Q: The target is a metallopeptidase from an unclassified Caudoviricetes virus, possibly just one domain of it: MLELKTTIQVKIHNNTYNVHLVDEHSKYLIMDDGETHCGITNFVTKNIYIRNDLNDDSLKYTLYHEITHAYIESYGLLQVDWDDEIVADFVANYMIDIFKTIDEITSKLRKVVVNYETNKKKNNKHNF

The starting binder is a nanobody, numbered sequentially along its chain: EVQLVESGGGLVQAGGSLRLSCVASGISASDIDVAWYRQPPGNERDWVATIIDDDLFYADSVKGRFTVSRDNAKNTLYLQMNSLEPEDTATYYCWDQFREIWGQGTLVTVSS

Predicted starting complex, target first:
């Protein structure tokens, strides 16, 4: 896994979030409880921080988790009393949009990897 | 009390350059993960660039044209803006990303 340090911007409702891939020791991955997390969403600053050493399955899981937090907050759903009917309605209303947002992020990350590998080949040729 | 004060905005012709300054007080610039945001007239505030754990991150619209730096001796964070375009016209804000403290903003106007 290439440990990228990059930021992908996505729009969620009326909010633009920055999704930052950061080092696994980043202070931005530590919650008030002192524990390090795979990802953190800050609703006030509209910044999402995700550790950059995750395998593909863990990255996808973490993206769904953090992006869903951003959707819940952006649509004003933090204050509702969640039950199975609200979960069903949330999925019906937002699942496709959440998938498209995750797909946008992963597509942009693939482009960043391609550009990184291209520049690495150029730098290796230059260092003679 | 931690404070951030921006300066260096002004009117510049397209293709020109400006350097924005963000002077810190109450904290060392070496301890600030600065983020630069801009608010175009009549629009929402847009992310421009940030330092996270001493790594540099840039929005796609400014990559290769803008550079973030520090001068610890002057306790100042900089945004160097080159190859300016009319679309870069905005009020620019520095922001301490970890402590969530904003500066007051400085206006940049890029004329055609």
């Amino acid at each position: 896994m290439l440990e990228l340090k990059t930021t992908i911007q996505v729009k969620i409702h009326n909010n633009t979030y920055n999704v930052h891939l950061v080092d696994e020791h980043s202070k931005y991955l530590i919650m008030d409880d002192g524990e390090t997390h795979c990802g953190i969403t800050n609703f006030v600053t509209k910044n999402i921080y995700i550790r950059n050493d995750l395998n593909d399955d863990s990255l996808k899981y973490t993206l769904y988790h953090e992006i869903t937090h951003a959707y819940i907050e952006s649509y004003g759903l933090l204050q509702v009393d969640w039950d199975d009917e609200i979960v069903a309605d949330f999925v019906a209303n937002y699942m496709i949009d959440i998938f498209k947002t995750i797909d946008e992020i992963t597509s942009k990350l693939r482009k960043v990897v391609v550009n990184y590998e291209t520049n690495k080949k150029k730098n290796n040729k230059h260092n003679f | 009390e931690v404070q951030l004060v921006e300066s260096g905005g002004g009117l510049v012709q397209a293709g020109g350059s400006l350097r924005l300054s963000c002077v810190a007080s109450g904290i060392s610039a070496s301890d600030i993960d600065v983020a630069w945001y801009r608010q175009p007239p009549g629009n929402e505030r847009d992310w421009v660039a940030t330092i996270i754990d001493d790594d540099l991150f840039y929005a796609d619209s400014v990559k290769g044209r803008f550079t973030v730096s520090r001068d610890n001796a002057k306790n100042t964070l900089y945004l160097q803006m080159n190859s300016l375009e009319p679309e870069d016209t905005a009020t620019y804000y520095c922001w301490d990303q970890f402590r969530e403290i904003w500066g007051q903003g400085t206006l940049v106007t890029v004329s055609s």

Where do they meet?

A: Mostly on the target's strands and loops, plus a helical stretch carrying K27 and Y28. The binder's D33, I52, Q97 and F98 surround that Y28, while its D55 and F57 lie by target K5, and its W95 and E100 by target T45. Every structure and binding effect described here is computed rather than measured.

Q: The first step swaps D33→P, D55→W, F98→M and E100→L. Would the model prefer this variant to the starting design?

A: No, it is predicted to bind far worse. The swaps remove D33's salt bridge to target K27 and hydrogen bond to Y28, D55's salt bridge to K5, F98's ring against K27 and Y28, and E100's hydrogen bond to N42. No reliable pose emerges, and no single swap can be blamed.

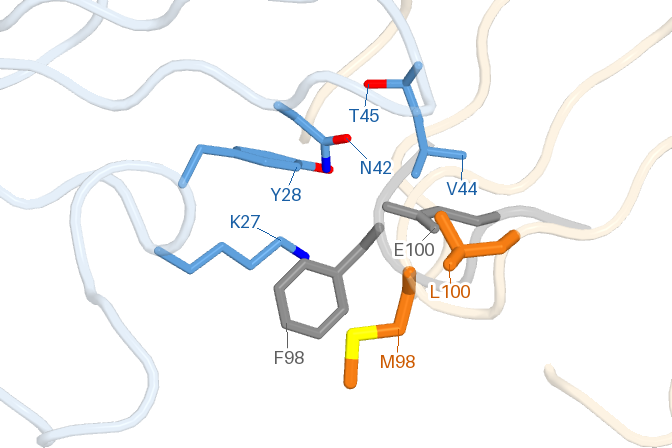
F98→M and E100→L overlaid on the earlier pose near target K27, Y28, N42 and T45, with old side chains gray, new ones orange and target residues blue. Each close-up shows one of several predicted models, with close polar atoms joined by dashes; the description keeps to bonds found in a majority of the models.

Q: How would you characterise F98→Q alone?

A: Predicted binding is severely impaired. F98, in CDR3, rests against target K27 and Y28, and with glutamine the model cannot place the binder with any certainty. A flat, nonpolar ring probably suits the lysine's carbon chain and the tyrosine's ring better than a flexible amide does.

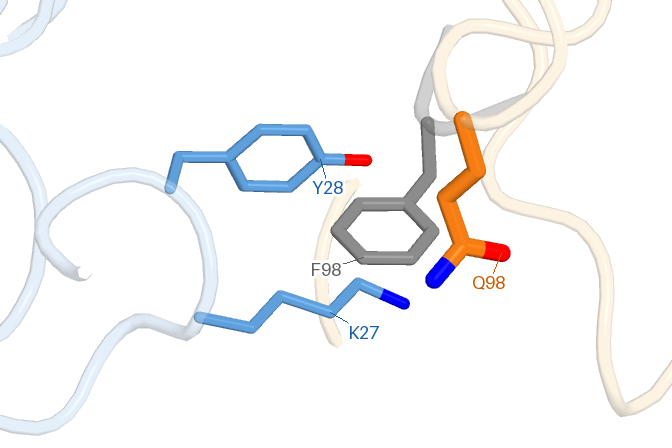
F98→Q overlaid on the earlier pose beside target K27 and Y28.

Q: Do I52→L, D53→E, Q97→E and F98→Y together tighten or loosen the modelled complex?

A: They loosen it. Originally I52 touches target H20, V22 and Y28, D53 hydrogen-bonds to S26, Q97 hydrogen-bonds to Y49, and F98 covers K27 and Y28. Each swap looks mild, but all fall around the same patch, and the new pose is too uncertain to show which matters.

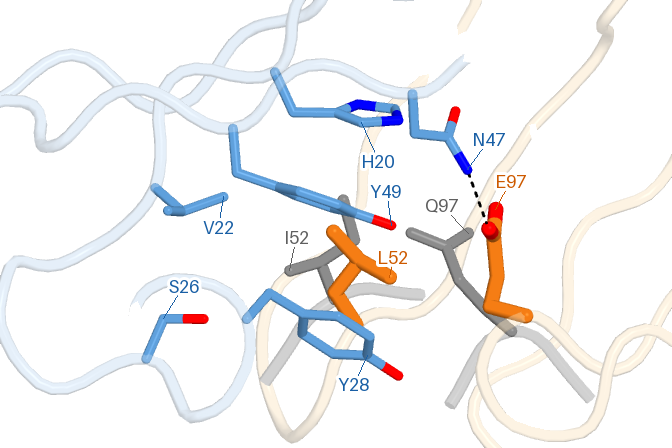
I52→L and Q97→E among target H20, V22, Y28, N47 and Y49.

Q: Does W95→Y cost any predicted binding?

A: No cost; it holds about level. Either ring at this CDR3 position leans on target T45, so tryptophan's full bulk seems unnecessary. With nothing gained, the starting sequence remains the working design.

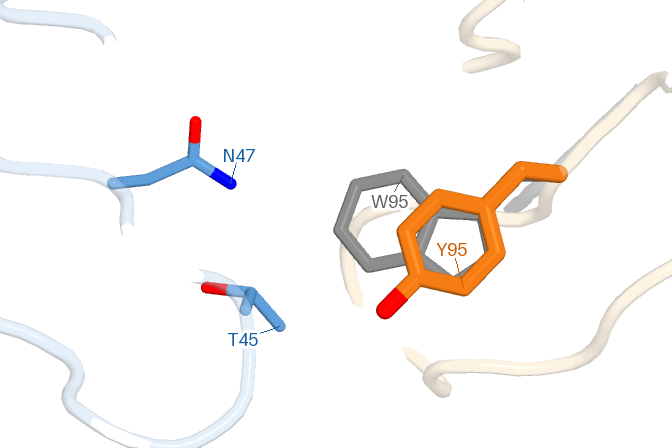
W95→Y beside target T45 and N47.

Q: Is it correct that D55→N outperforms the working design in predicted binding?

A: No, it underperforms. D55, in CDR2, forms a salt bridge with target K5. Asparagine has nearly the same shape but no charge, so losing that attraction is a plausible cause in this design, though the variant has no dependable pose to confirm it.

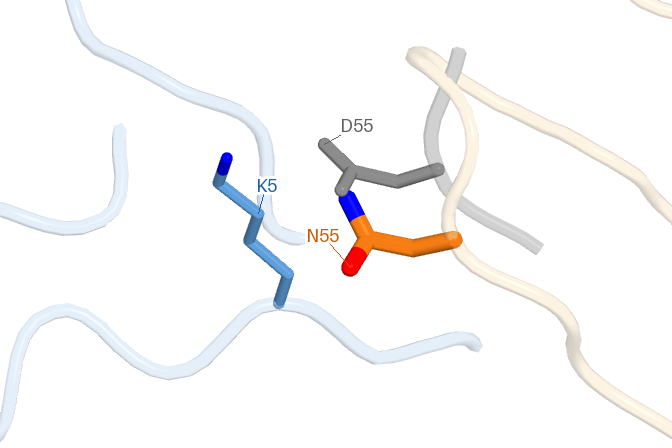
D55→N beside target K5.

Q: Would F57→Y be preferred over the working design?

A: Yes, it is predicted to bind better and is carried forward. F57, in CDR2, lies along target K5, T6 and T7. Tyrosine keeps the K5 and T6 contacts, gives up T7 and hydrogen-bonds to the backbone of L21. Its hydroxyl, which phenylalanine lacks, probably accounts for the gain.

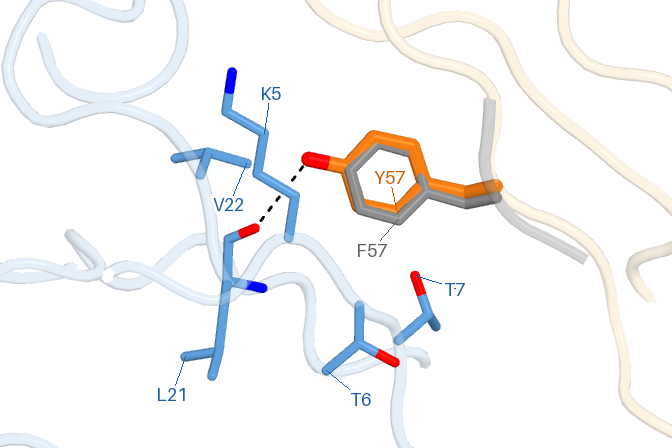
F57→Y near target K5, T6, T7 and L21.

Q: What is the outcome of D33→F, T50→V, D53→E and A59→S?

A: Predicted binding is badly impaired, with no trustworthy pose. T50 and A59 only graze target H20 and Q9, and D53 bonds to S26. D33, in CDR1, is a natural suspect, since phenylalanine can make neither its salt bridge to target K27 nor its hydrogen bond to Y28, but this step does not isolate it.

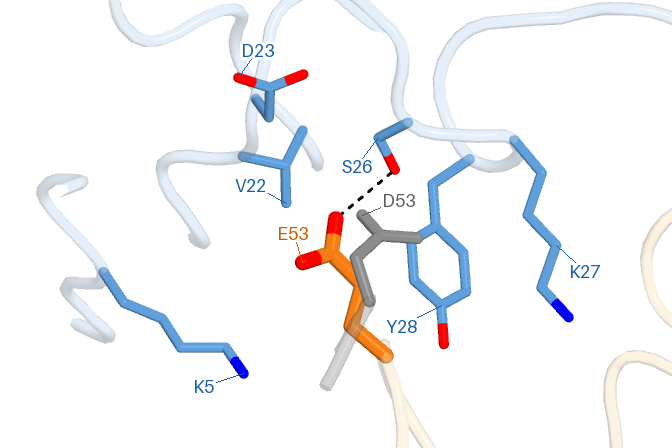
D53→E near target S26, K27 and Y28.

Q: In the model, does Y57→R tighten or loosen the complex?

A: It loosens it greatly. The ring lying against target K5 and T6 goes, along with the hydroxyl that reaches L21's backbone. Arginine can also donate hydrogen bonds, but here the binder finds no settled placement, so the contacts cannot explain the loss.

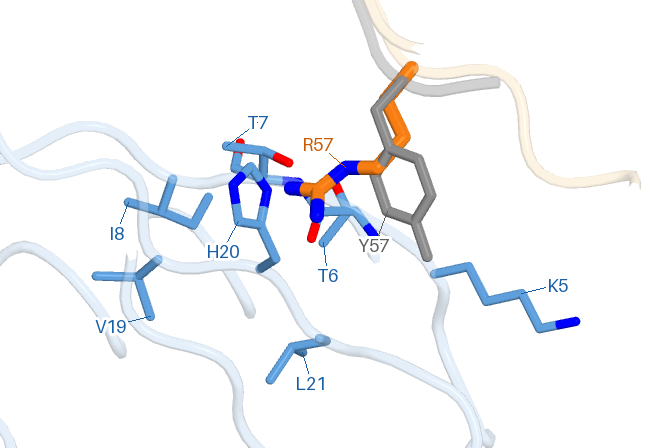
Y57→R overlaid on the earlier pose near target K5, T6, T7 and L21.

Q: Do D53→E, D55→S, Y57→G and E100→R cost us anything?

A: Yes, predicted binding is lost. The longer E53 keeps the bond to target S26 and also reaches Y28 and K27's backbone. S55 bonds to the backbone of target T6, and binder Q97 gains a bond to target N47. However, S55 has no salt bridge to K5, G57 only brushes T7, and R100 loses the bond to N42 while still touching T45. Those losses apparently outweigh the additions.

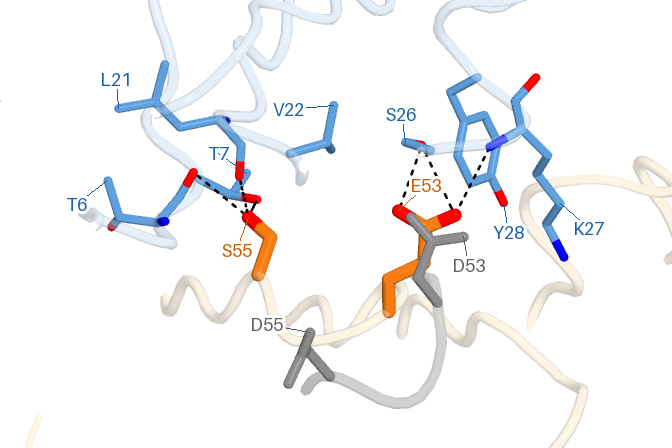
D53→E and D55→S near target T6, S26, K27 and Y28.

Q: Is it fair to say that I52→L, D53→E, Y57→R and Q97→E together outperform the working design?

A: Yes, they are predicted to bind better, and all four are kept. R57 lies along target K5, T6 and T7, hydrogen-bonding to T7 and to the backbones of T6 and L21. E53 again adds Y28 and K27's backbone to its S26 contact, and E97 bonds to N47 as well as Y49. L52 stays against H20 and Y28 but leaves V22 and Y49, and binder D55 loses its salt bridge to K5.

No one swap earns the credit. Arginine alone fared badly, as did the other three with F98→Y and F57, so their value seems to depend on their neighbours.

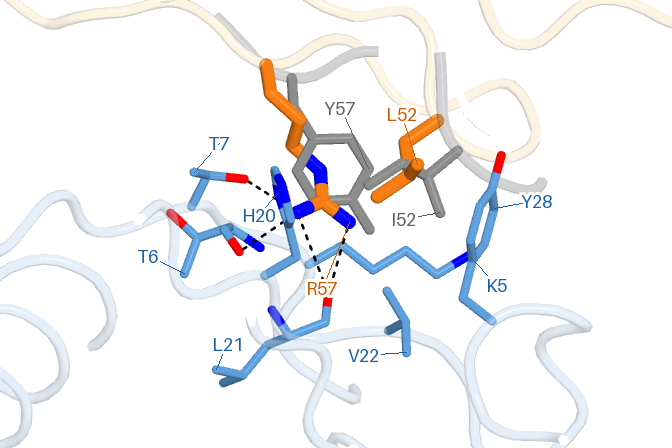
Y57→R and I52→L near target T6, T7, H20, L21 and Y28.

Q: Would the model favor a variant with I32→A, R57→F, E97→Q and F98→Y?

A: No, the working design is predicted to bind far better. I32, in CDR1, has no persistent target contact. R57's bonds to target T6, T7 and L21 are impossible for phenylalanine, while the other swaps alter E97, bonded to N47 and Y49, and F98, whose backbone bonds to Y28. The variant's pose is unreliable, leaving the cause open.

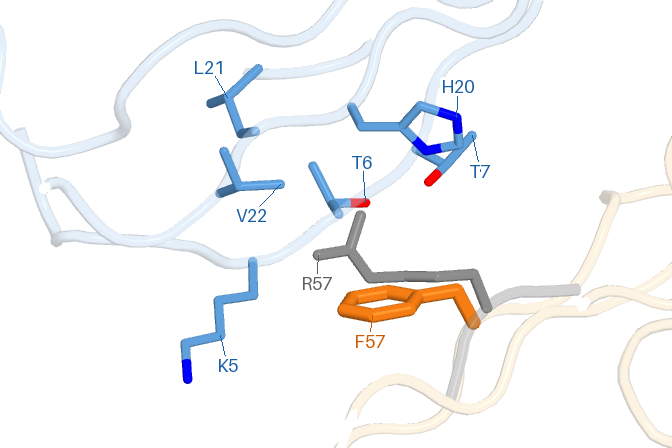
R57→F near target K5, T6, T7 and L21.

Q: How does W95→F turn out?

A: Predicted binding improves, and F95 joins the working design. Phenylalanine sits against target T45 just as tryptophan and tyrosine did, so the contacts do not explain the gain. A compact ring without a polar group may simply fit better.

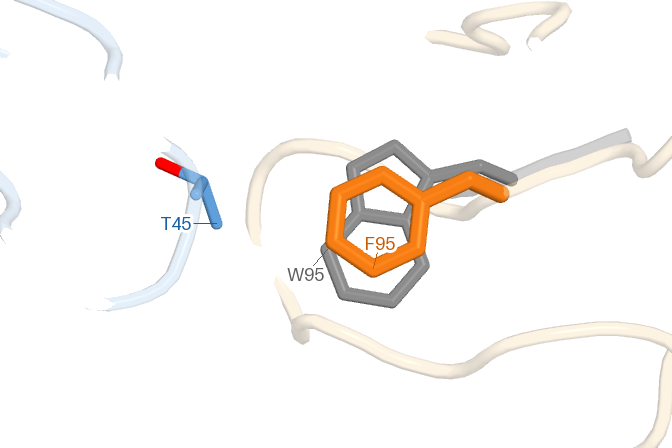
W95→F beside target T45.

Q: Does E97→Q tighten or loosen the modelled complex?

A: Neither; it is about unchanged, so E97 stays. Glutamine still touches target Y28 and bonds to Y49, trading the N47 hydrogen bond for one to H20. This suggests that the position needs hydrogen bonding more than charge.

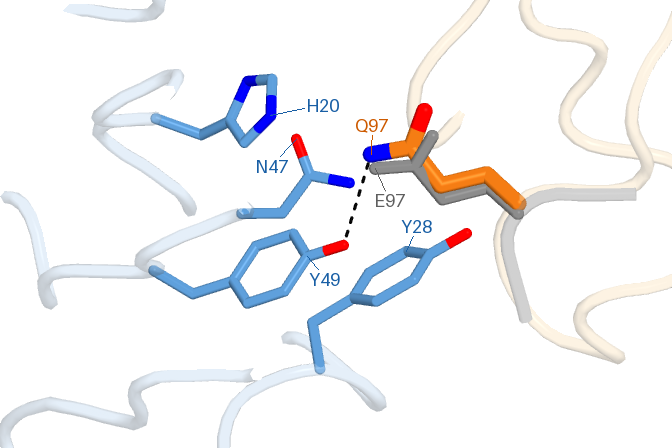
E97→Q among target H20, Y28, N47 and Y49.

Q: Does E53→R carry a cost?

A: Yes, a large loss of predicted binding. E53 touches target S26, K27 and Y28, hydrogen-bonding to S26 and K27's backbone. Arginine keeps no lasting contact, and binder L52 also loses touch with target H20. A hydrogen-bond acceptor probably suits this spot, whereas a positive charge may be repelled by K27.

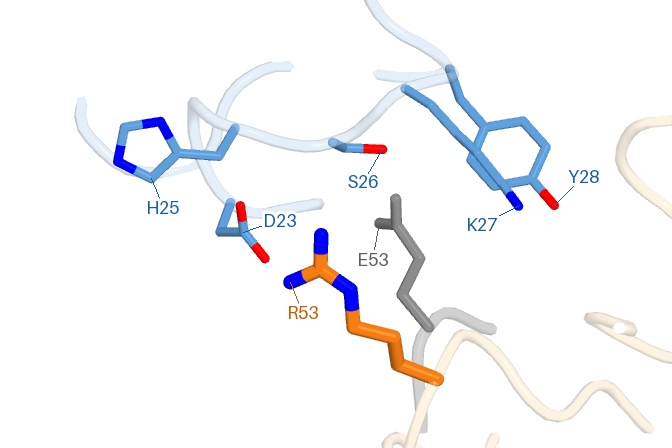
E53→R near target S26, K27 and Y28.

Q: Is it correct that L52→I, E53→D, R57→F and E97→Q outperform the working design?

A: No, they are predicted to underperform. This is the starting sequence with only F95 retained. I52 regains target V22 but leaves Y49, and the shorter D53 reaches only S26. F57 touches K5 and T6 without hydrogen bonds, and Q97 loses N47. The thinner polar network is a likely reason.

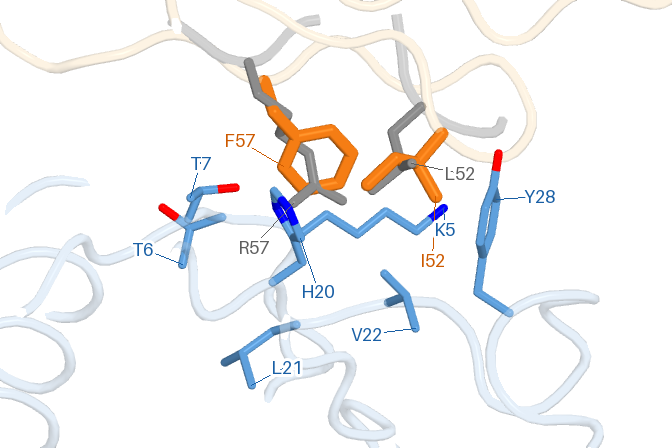
R57→F and L52→I near target K5, T6, H20, V22 and Y28.

Q: Would R57→F by itself be preferred?

A: No, it is predicted to bind far worse. Phenylalanine still lies along target K5, T6 and T7, but the hydrogen bonds to T7 and the backbones of T6 and L21 vanish, which probably drives the loss. The drop exceeds that of the previous step, again suggesting that position 57 depends on its neighbours.

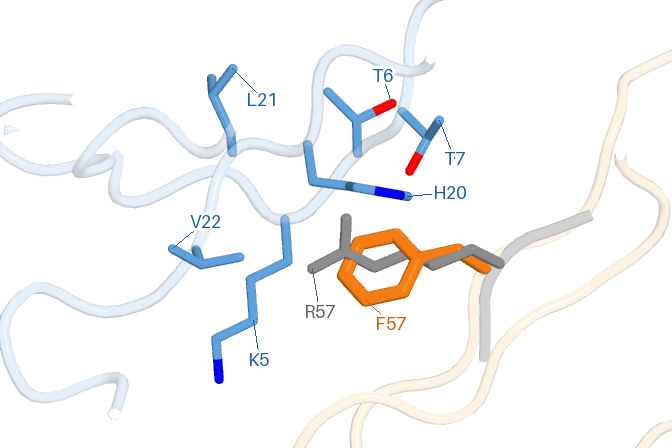
R57→F alongside target K5, T6, T7 and L21.

Q: And the outcome of L52→H?

A: Predicted binding is sharply impaired. Leucine nestles among target H20, Y28 and Y49, whereas histidine keeps H20 and Y28 but not Y49. Binder E53 also loses its contact with target S26 and its bond to K27's backbone. The rigid, polar ring seems to fit poorly and unsettle that neighbour.

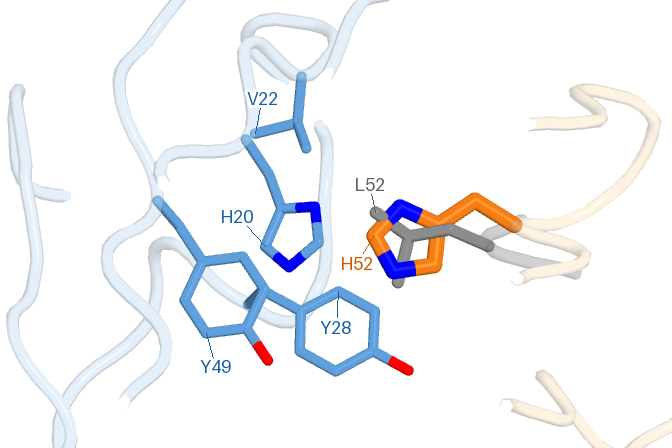
L52→H among target H20, V22, Y28 and Y49.

Q: Which design comes out best overall?

A: The one carrying I52→L, D53→E, F57→R, W95→F and Q97→E. It has a confidently modelled interface and is predicted to bind far better than the start: EVQLVESGGGLVQAGGSLRLSCVASGISASDIDVAWYRQPPGNERDWVATILEDDLRYADSVKGRFTVSRDNAKNTLYLQMNSLEPEDTATYYCFDEFREIWGQGTLVTVSS

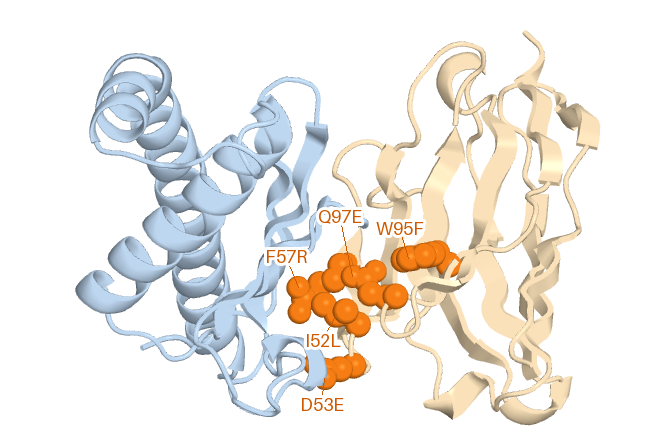
The whole final complex, with the target pale blue, the binder pale orange and side chains that differ from the start as orange spheres.

Q: So what does this target want from a binder?

A: Around the target's Y28, the predictions favor nonpolar packing bordered by polar groups. That means phenylalanine at binder position 98, an aliphatic residue at 52, an acid at 53 to reach target S26, and glutamate or glutamine at 97 to bond with target Y49.

Near target T6, T7 and L21, they favor a hydrogen-bond donor at 57: tyrosine in the starting context, or arginine when accompanied by L52, E53 and E97. Against target T45, they favor phenylalanine at 95.

Binder D33, framework W47 and E100 also hold their contacts in the best design, with target K27 and Y28, with T7, Q9 and N18, and with N42 and T45, respectively. None was swapped alone, so their individual worth is unknown.

The predictions argue against glutamine at 98, histidine at 52, arginine at 53 and a return to phenylalanine at 57. Asparagine at 55 was also disfavored in the starting design, although the best design keeps D55 without its salt bridge. Above all, they favor judging positions 52, 53, 57 and 97 together, since the same swap can fare differently as its neighbours change.